# Mutational analysis of a nanobody designed against 7-carboxy-7-deazaguanine synthase

Target, bacterial 7-carboxy-7-deazaguanine synthase: MTKLKIANLNGKPEIFHSIQGEGKNLGQPSVFIRTSLCNLHCIWCDTDYTWNWEKTRFAHVKDSDPLYEKYKMDEMIISLTLEEIYNEVAKSGCKNIVLTGGEPMMQLQELSALMKFFNTKATDYFFEIETNGTLLPDATFDALIDQYNVSPKLANSNNPKKLREKPEAYQYFSKNEKAVFKFVISSENDLTEVLEICKNYNIPKQKVYLMPEGTNPEALQKKQQWLIEICKKYQFNYTDRLHVHIYGDKRGV

Starting nanobody (VHH, 124 residues): EVQLVESGGGVVQPGRSLRLSCAASGFDFDDYPMHWVRQAPGKGLEWIGYIFLIVLERYNPSLKSLVTISRDDSTNTLYLQMNSLRAEDTAIYYCAKAVDFQPDSYNLEDLDYWGKGTLVTVSS

Computed backbone of the complex, before any changes:
């Protein structure tokens, strides 16, 4: 029986009906399925409960907060069958599904089985996936997915380059018509890195989305005008974190 | 100077259990999938399985009911638990490090460092 490892939020699977707040489909009503586990350990990650386990060496910006504790794996992961996930998703009737995490492509085979299961129930599901771009899909997965939102991690993530930048995967996504690229920008140095990646992998500017870094509206607002001017200069798309502007840093909203 | 050192092999009676260990050094252990591979006398290499991030496991389908892989990232140690051992489980058991993570099953060519192996002999 196929099971998928899902993030556990206060005793319940992190499956929720909301608005896509980022990227190409910003504003679209969607059901989010947050998988657990990640193969990168970004120092600023706001879903660190999917990877920052007790007794691990990984650094995080919250390490300076005396109230911050790393997570107990058995409390933060819940394994669900395909049918259990479908039943939760189906409650809303929404057909736009966002596969997120952690890094959801770590569970590629289980996700393929999940999408196949959904497709036995209806023909009009739209599947998009949020990925760090380090893992290659196979032909089966690619046939099932409708859109890849690829977010390459930059030096500001504090991941070694050999782990966060995978040339074969980036080349695959740059050539895949279903893929767009979203870059989180904290400073002007990040822009230099984005330009190099786009050049090295021939990523067309029309597929590029720049997003301000921030977990609260005030932090985002400080960067908006500056980043919009950069998008105008380089002909990149601008995107934001709509859900953060509306709900703040609260989870589940 | 990646080093992988297997231990825990030896002579064991059929039907018994055995736990092998692999001590890893010279790399950031928790960043990489770790594999077990075995080679029976006169046979080719047989992939047993891997573990990544403590809970992400994949096994050779022919062996998955017989073995369990675990790891302890605090001590950089990989484990192989084998149960109900049979004579055909007699082999040299190797610990190996993958070059990188990929969610599908691995080709053995993607394993860049290997231990020297530990011999398990299942005999009455």
């Amino acid at each position: 029986m196929t099971k998928l490892k899902i993030a556990n939020l206060n005793g319940k699977p992190e499956i929720f009906h909301s608005i896509q707040g980022e990227g190409k489909n910003l504003g679209q009503p969607s059901v989010f399925i947050r998988t657990s586990l990640c193969n990168l350990h970004c120092i600023w990650c706001d879903t660190d409960y999917t990877w920052n386990w007790e007794k691990t060496r990984f650094a995080h910006v919250k390490d300076s907060d005396p109230l911050y504790e790393k997570y107990k794996m058995d409390e933060m992961i819940i394994s669900l069958t395909l049918e259990e996930i479908y039943n939760e998703v189906a409650k809303s009737g929404c057909k736009n599904i966002v596969l997120t995490g952690g890094e959801p492509m770590m569970q590629l085979q289980e996700l393929s089985a999940l999408m196949k299961f959904f497709n036995t129930k209806a023909t009009d599901y739209f599947f998009e996936i949020e990925t760090n771009g380090t893992l290659l899909p196979d032909a089966t997965f690619d046939a099932l997915i409708d859109q890849y939102n690829v977010s390459p991690k930059l030096a500001n993530s504090n991941n070694p380059k050999k782990l966060r930048e995978k040339p074969e995967a980036y080349q695959y996504f740059s050539k895949n018509e279903k893929a767009v690229f979203k870059f989180v920008i904290s400073s002007e140095n990040d822009l230099t890195e984005v330009l190099e990646i786009c050049k090295n992998y021939n990523i067309p500017k029309q597929k590029v989305y720049l997003m301000p870094e921030g977990t609260n509206p005030e932090a985002l607002q400080k960067k908006q005008q500056w980043l919009i001017e950069i998008c105008k200069k380089y002909q990149f798309n601008y995107t934001d974190r709509l859900h953060v502007h509306i709900y703040g840093d609260k989870r589940g909203v | 100077e990646v080093q992988l050192v297997e231990s825990g092999g030896g002579v064991v009676q059929p039907g018994r259990s055995l736990r092998l260990s692999c001590a890893a050094s010279g790399f950031d252990f928790d960043d990489y999938p770790m594999h077990w591979v075995r080679q029976a006398p006169g046979k080719g290499l047989e992939w047993i399985g891997y573990i990544f991030l403590i809970v992400l496991e994949r096994y050779n389908p022919s062996l998955k009911s017989l073995v369990t892989i675990s790891r302890d990232d605090s001590t950089n140690t990989l484990y192989l638990q084998m149960n109900s051992l049979r004579a055909e489980d007699t082999a040299i058991y190797y610990c190996a490090k993958a070059v990188d993570f990929q969610p599908d099953s691995y080709n053995l060519e993607d394993l860049d460092y290997w231990g020297k192996g530990t011999l398990v002999t299942v005999s009455s």

The site combined exposed hydrophobic side chains with several charged ones. In the starting model, binder CDR2 and CDR3 converged on target Met106, with CDR2 extending to target Leu37 and Met73 and CDR3 to target Leu108 and Leu135. Salt bridges joined binder Asp30 and Asp31 to target Arg57, binder Arg58 to target Glu110, and binder Asp100 to target Lys166.

All structures and binding effects described here were computed, not measured. Numbering is sequential along each chain and follows no antibody scheme. Residues belong to the binder unless identified as the target's, and the parent sequence means the best design at that point.

## D31Y

In silico, the affinity of the D31Y mutant improved over that of the starting sequence. In CDR1, Asp31 had paired with target Arg57, whereas Tyr31 lay against target Phe58, Pro160 and Leu163. Asp30 kept its own salt bridge to target Arg57 and added a hydrogen bond to that residue's backbone, although some CDR2 and CDR3 contacts were lost. An aromatic ring covering nonpolar surface was probably worth more than a second acid beside the same arginine. This mutant became the parent sequence.

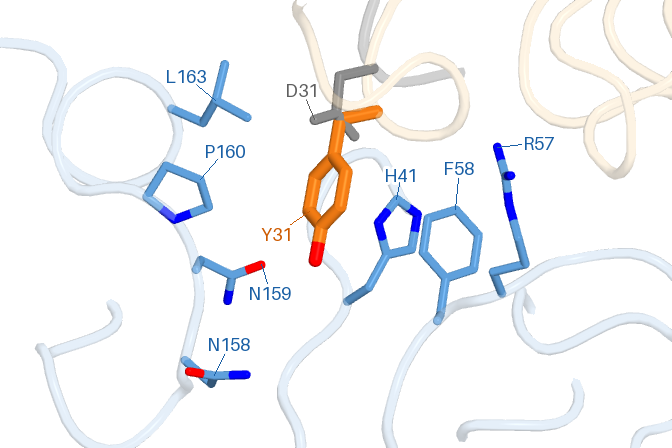
The D31Y mutation, with the old side chain in gray, the new one in orange, and target residues including Arg57, Phe58, Pro160 and Leu163 in blue. Throughout, dashed lines are the polar contacts of just the one model drawn; the description keeps to bonds found in a majority of the models.

## I54Y+D100Y+D104Q

I54Y+D100Y+D104Q was predicted to render the nanobody less potent at binding the target. Tyr54 in CDR2 settled against target Met73, which Ile54 had only grazed, and Gln104 in CDR3 formed a hydrogen bond to the backbone of target Leu136. Tyr100, however, scarcely reached target Lys166, the salt-bridge partner of Asp100. Losing that charge pair may have outweighed the gains, but the mutations were not tested separately. The parent sequence was retained.

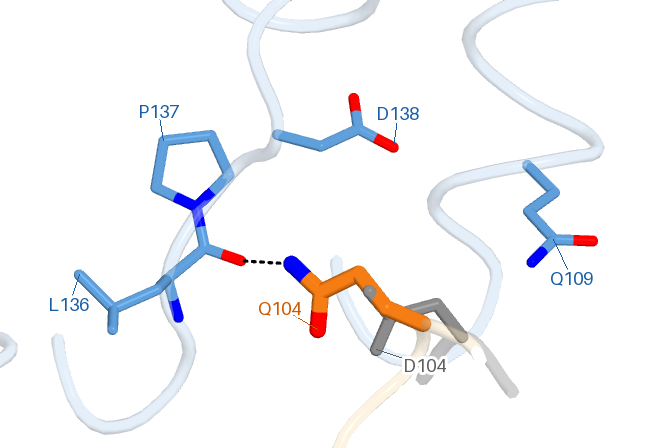
The D104Q mutation beside target Gln109, Leu136, Pro137 and Asp138.

## D30G+V55G+D104S

The modelled grip of the D30G+V55G+D104S mutant was far looser than that of the parent sequence. Gly30 kept none of the contacts of Asp30 with target Arg57 and Phe58, and Gly55 gave up the packing of Val55 against target Met73. Ser104, like Asp104, only brushed target Gln109. The glycines may have both removed contact surface and loosened CDR1 and CDR2, consistent with Leu53 parting from target Phe58 and Met106. The mutant was discarded.

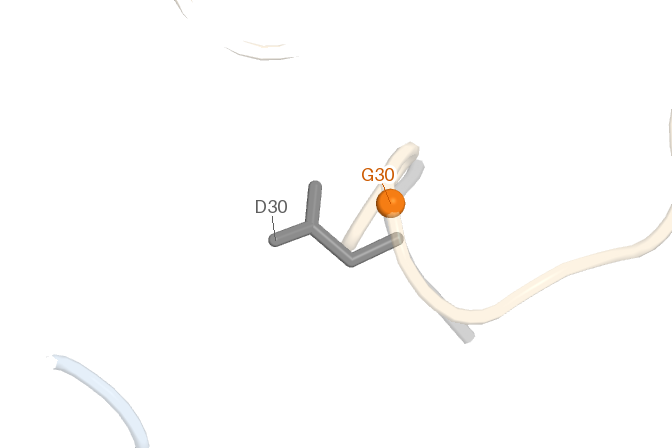
The D30G mutation, with the previous binder superimposed on the new pose.

## D28T

The predicted interaction with the target was essentially unaffected by D28T. Neither Asp28 in the parent sequence nor its replacement made a lasting target contact, which suggested that the charge at this CDR1 position contributed little. Asp28 was kept.

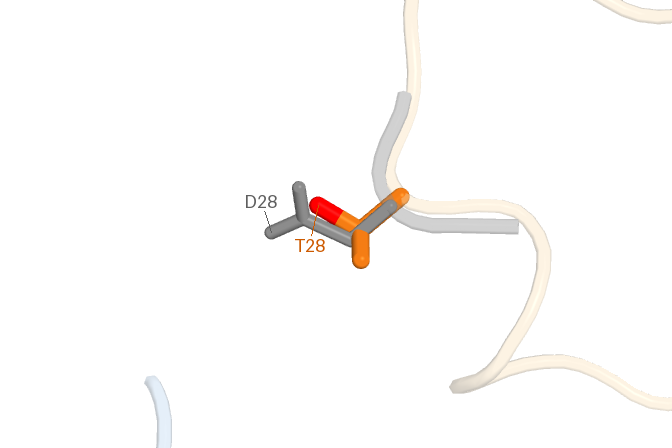
The D28T mutation, with no target residue near enough to be drawn.

## Y31G

When Y31G was evaluated, the result was a far looser predicted binder than the parent sequence. Removing the ring abolished this position's packing against target Phe58, Pro160 and Leu163, and neighbouring Asp30 lost its salt bridge and hydrogen bond to target Arg57. Tyr31 thus appeared to supply contact surface and perhaps to steady CDR1, and it was retained.

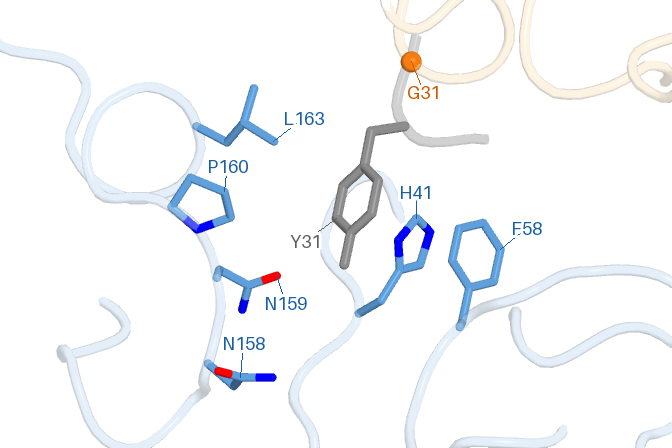
The Y31G mutation near target His41, Phe58, Pro160 and Leu163.

## P103L

Benchmarked against the parent sequence, the P103L mutant ranked far lower for predicted binding. In CDR3, Leu103 preserved the proline's contacts with target Met106 and Leu108 and also reached target Leu135. Elsewhere, Leu53 separated from target Leu37 and Met106, and Arg58 lost its salt bridge to target Glu110. The compact, rigid proline may have shaped CDR3 so that CDR2 could sit against the target alongside it. Pro103 was kept.

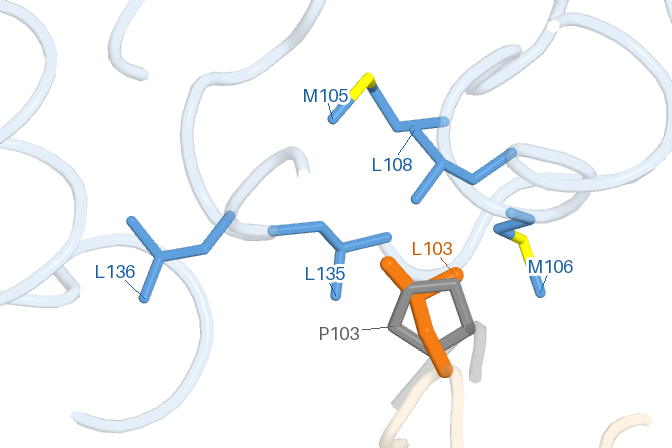
The P103L mutation among target Met105, Met106, Leu108, Leu135 and Leu136.

## A98G

The computed affinity of the A98G mutant declined relative to the parent sequence. Neither residue at this position near the base of CDR3 engaged the target consistently, so the contacts did not explain the result. Greater backbone flexibility was one possible cause. The mutation was not adopted.

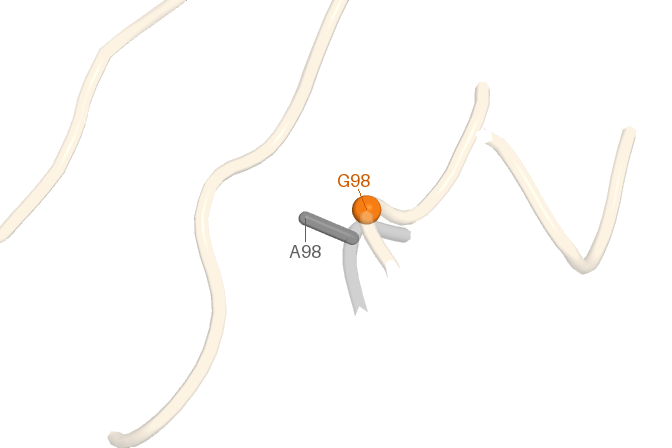
The A98G mutation, with no target residue within drawing range.

## F29D+I54T+V99P

F29D+I54T+V99P was predicted to make the nanobody more potent at binding the target. Phe29, Ile54 and Val99 had all been marginal to the interface, and so were their replacements: Thr54 skimmed target Met73, while Asp29 and Pro99 made no stable contact.

The binder nevertheless shifted on the target. Tyr31 gained packing against target His41 and a hydrogen bond to the backbone of target Cys38, and Leu53 met target Met73. Asp30 lost its polar bonds to target Arg57 and its contact with target Phe58, which were evidently dispensable in this arrangement. The benefit probably arose indirectly through loop shape and could not be assigned to any single mutation. This mutant, which also carried D31Y, became the parent sequence.

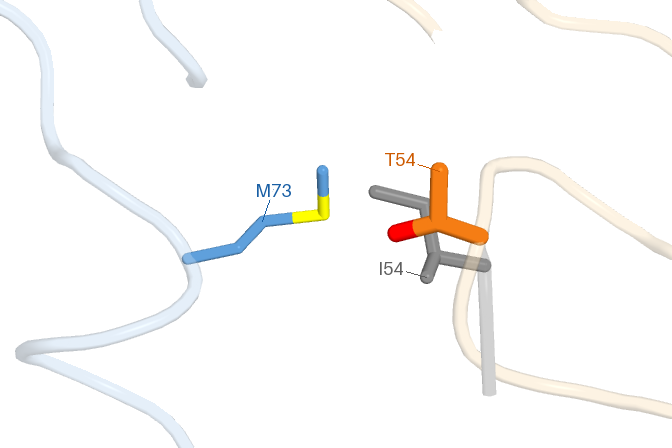
The I54T mutation beside target Met73, with the previous binder superimposed on the new pose.

## L111F

The predicted grip of the L111F mutant was neither appreciably tighter nor looser than before. This CDR3 position had no persistent target contact as either leucine or phenylalanine. Tyr31 picked up target Trp53 and Asp100 picked up target Leu163, while Arg58 left target Gln109, with no evident net effect. Leu111 was kept.

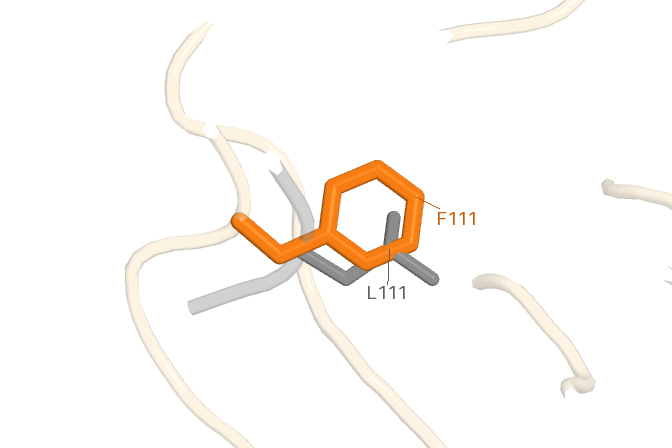
The L111F mutation, with no target residue close enough to appear.

## Y31R+F52L+L53F

The modelled interaction with the target suffered in the Y31R+F52L+L53F mutant. Arg31 formed a hydrogen bond to target His41 and touched target Leu163, but lacked the tyrosine's contacts with target Cys38 and Phe58. In CDR2, Leu52 barely reached target Met106, against which Phe52 had rested, whereas Phe53 spread across target Leu37, Trp53 and Met73. Losing the rings at positions 31 and 52 plausibly cost more than the new ring returned, although their effects were not separated. The parent sequence was retained.

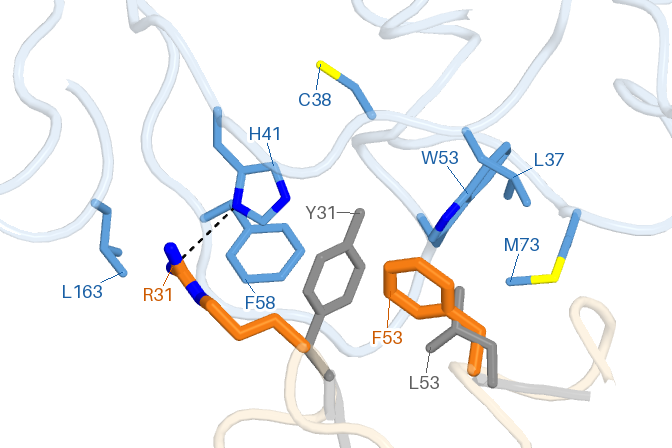
The Y31R and L53F mutations with target Leu37, Cys38, His41, Trp53, Phe58, Met73 and Leu163.

## Y31N+L53G+Y106E

Compared with the parent sequence, Y31N+L53G+Y106E ranked far lower for computed binding. Asn31 still touched target Phe58 but no longer held target Cys38 or His41, and Gly53 lost the leucine's contact with target Met73. Position 106 in CDR3 had no stable target partner before or after. Reduced hydrophobic coverage by CDR1 and CDR2 was a likely cause, though an indirect effect of Glu106 could not be excluded. The mutant was discarded.

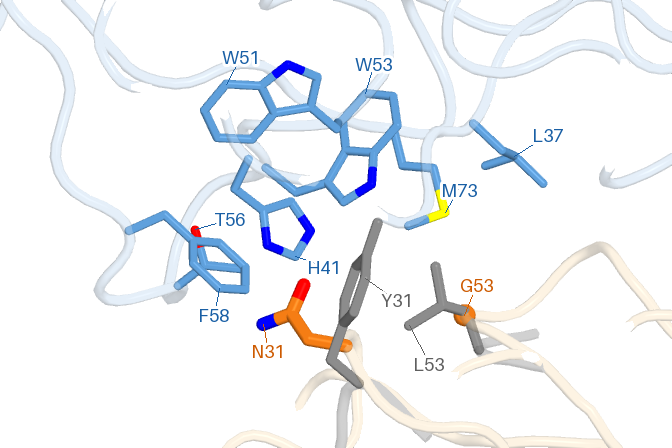
The Y31N and L53G mutations near target Leu37, His41, Trp53, Phe58 and Met73.

## Y31L

In silico, the affinity of the Y31L mutant fell below that of the parent sequence. Leu31 maintained packing against target Phe58 but lost target His41, and it had no hydroxyl to offer the backbone of target Cys38. Hydrophobicity alone therefore seemed unable to replace the reach, flat ring and polar tip of tyrosine. Tyr31 was kept.

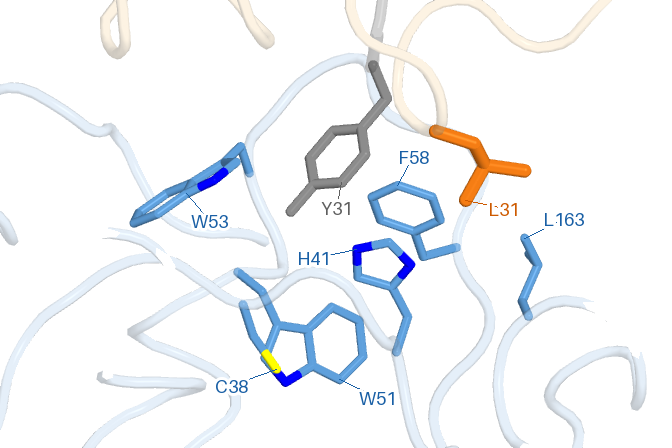
The Y31L mutation with target Cys38, His41, Trp51, Trp53, Phe58 and Leu163.

## V55L+D100P+F101W

V55L+D100P+F101W was predicted to leave the nanobody far less potent at binding the target. In the parent sequence, Val55 had touched target Leu37, Asp100 had paired with target Lys166, and Phe101 had covered target Met106 and Leu135. The mutant could not be placed reliably on the target, so its contacts were unknown. Removing the acid and putting a second proline directly after Pro99 may have disrupted CDR3, or the larger side chains may have fitted poorly. None of these mutations was adopted.

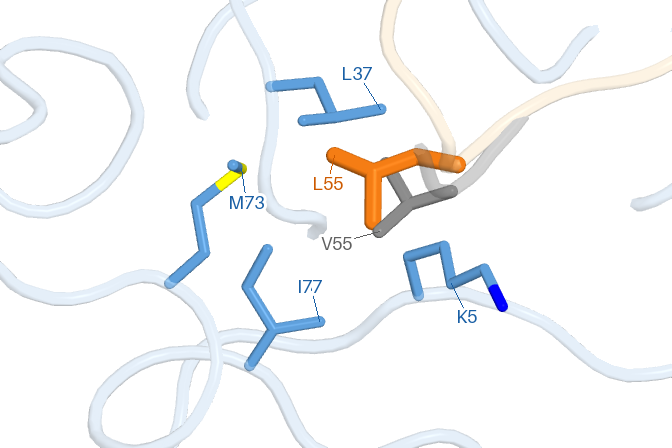
The V55L mutation with target Lys5, Leu37, Met73 and Ile77.

## D28T+F52L+L56K

The computed interaction with the target suffered greatly in the D28T+F52L+L56K mutant. Phe52 and Leu56 had rested against target Met106 and Leu37, respectively, while Asp28 had only grazed target Arg57. The mutant's position on the target was too uncertain to assign new contacts. D28T alone had been neutral in an earlier parent sequence, so the likelier causes lay in CDR2, where a ring was removed and a charge was introduced beside nonpolar surface. The parent sequence was retained.

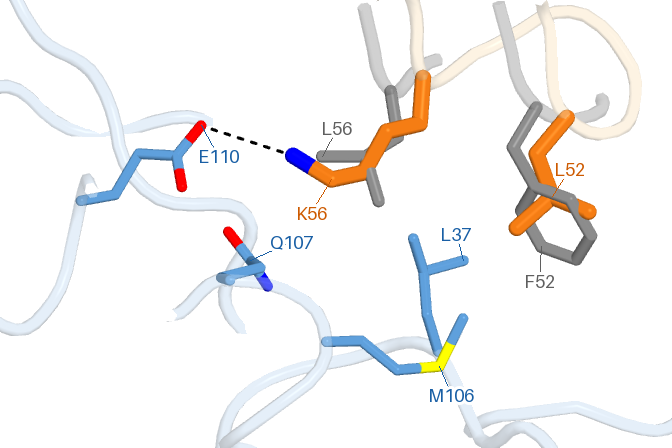
The L56K and F52L mutations with target Leu37, Met106, Gln107 and Glu110.

## F29D+D31Y+I54T+V99P and the preferences of the site

The best design overall carried F29D+D31Y+I54T+V99P. It ranked far above the starting nanobody for predicted binding, and its interface was modelled with moderate confidence.

Final sequence: EVQLVESGGGVVQPGRSLRLSCAASGFDDDYYPMHWVRQAPGKGLEWIGYIFLTVLERYNPSLKSLVTISRDDSTNTLYLQMNSLRAEDTAIYYCAKAPDFQPDSYNLEDLDYWGKGTLVTVSS

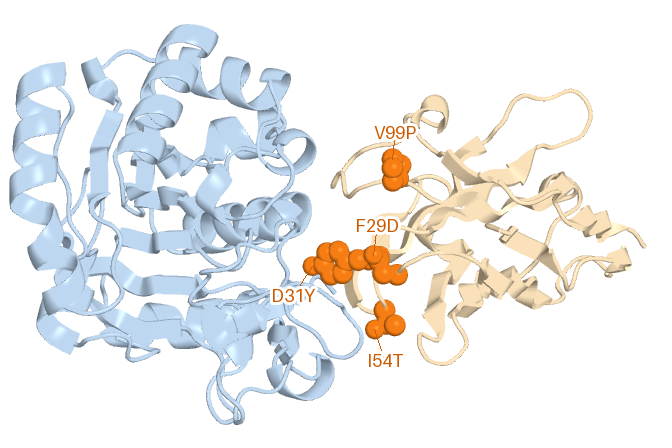
The whole final complex, with the target in pale blue, the binder in pale orange, and side chains that differ from the start as orange spheres.

The predictions most clearly favored tyrosine at binder position 31, where it packed against target His41 and Phe58 and formed a hydrogen bond to the backbone of target Cys38. Aspartate, glycine and leucine each fared worse in single-residue comparisons. Proline was preferred to leucine at position 103, near target Leu135, and alanine to glycine at position 98.

With less certainty, because the evidence came from combined mutations, the predictions favored a hydrophobic face: aromatic Phe52 and Phe101 on target Met106, Leu53 on target Met73, and Val55 and Leu56 on target Leu37. Complementary charges accompanied it, with Asp100 opposite target Lys166 and Arg58, which was never mutated, opposite target Glu110. Asp29, Thr54 and Pro99 were favored as a set despite making little contact.

The predictions disfavored glycine substitutions in the binding loops, along with combinations that shrank or charged the hydrophobic face or removed the acid at position 100. Additional local contacts did not guarantee better predicted binding when established ones were lost elsewhere.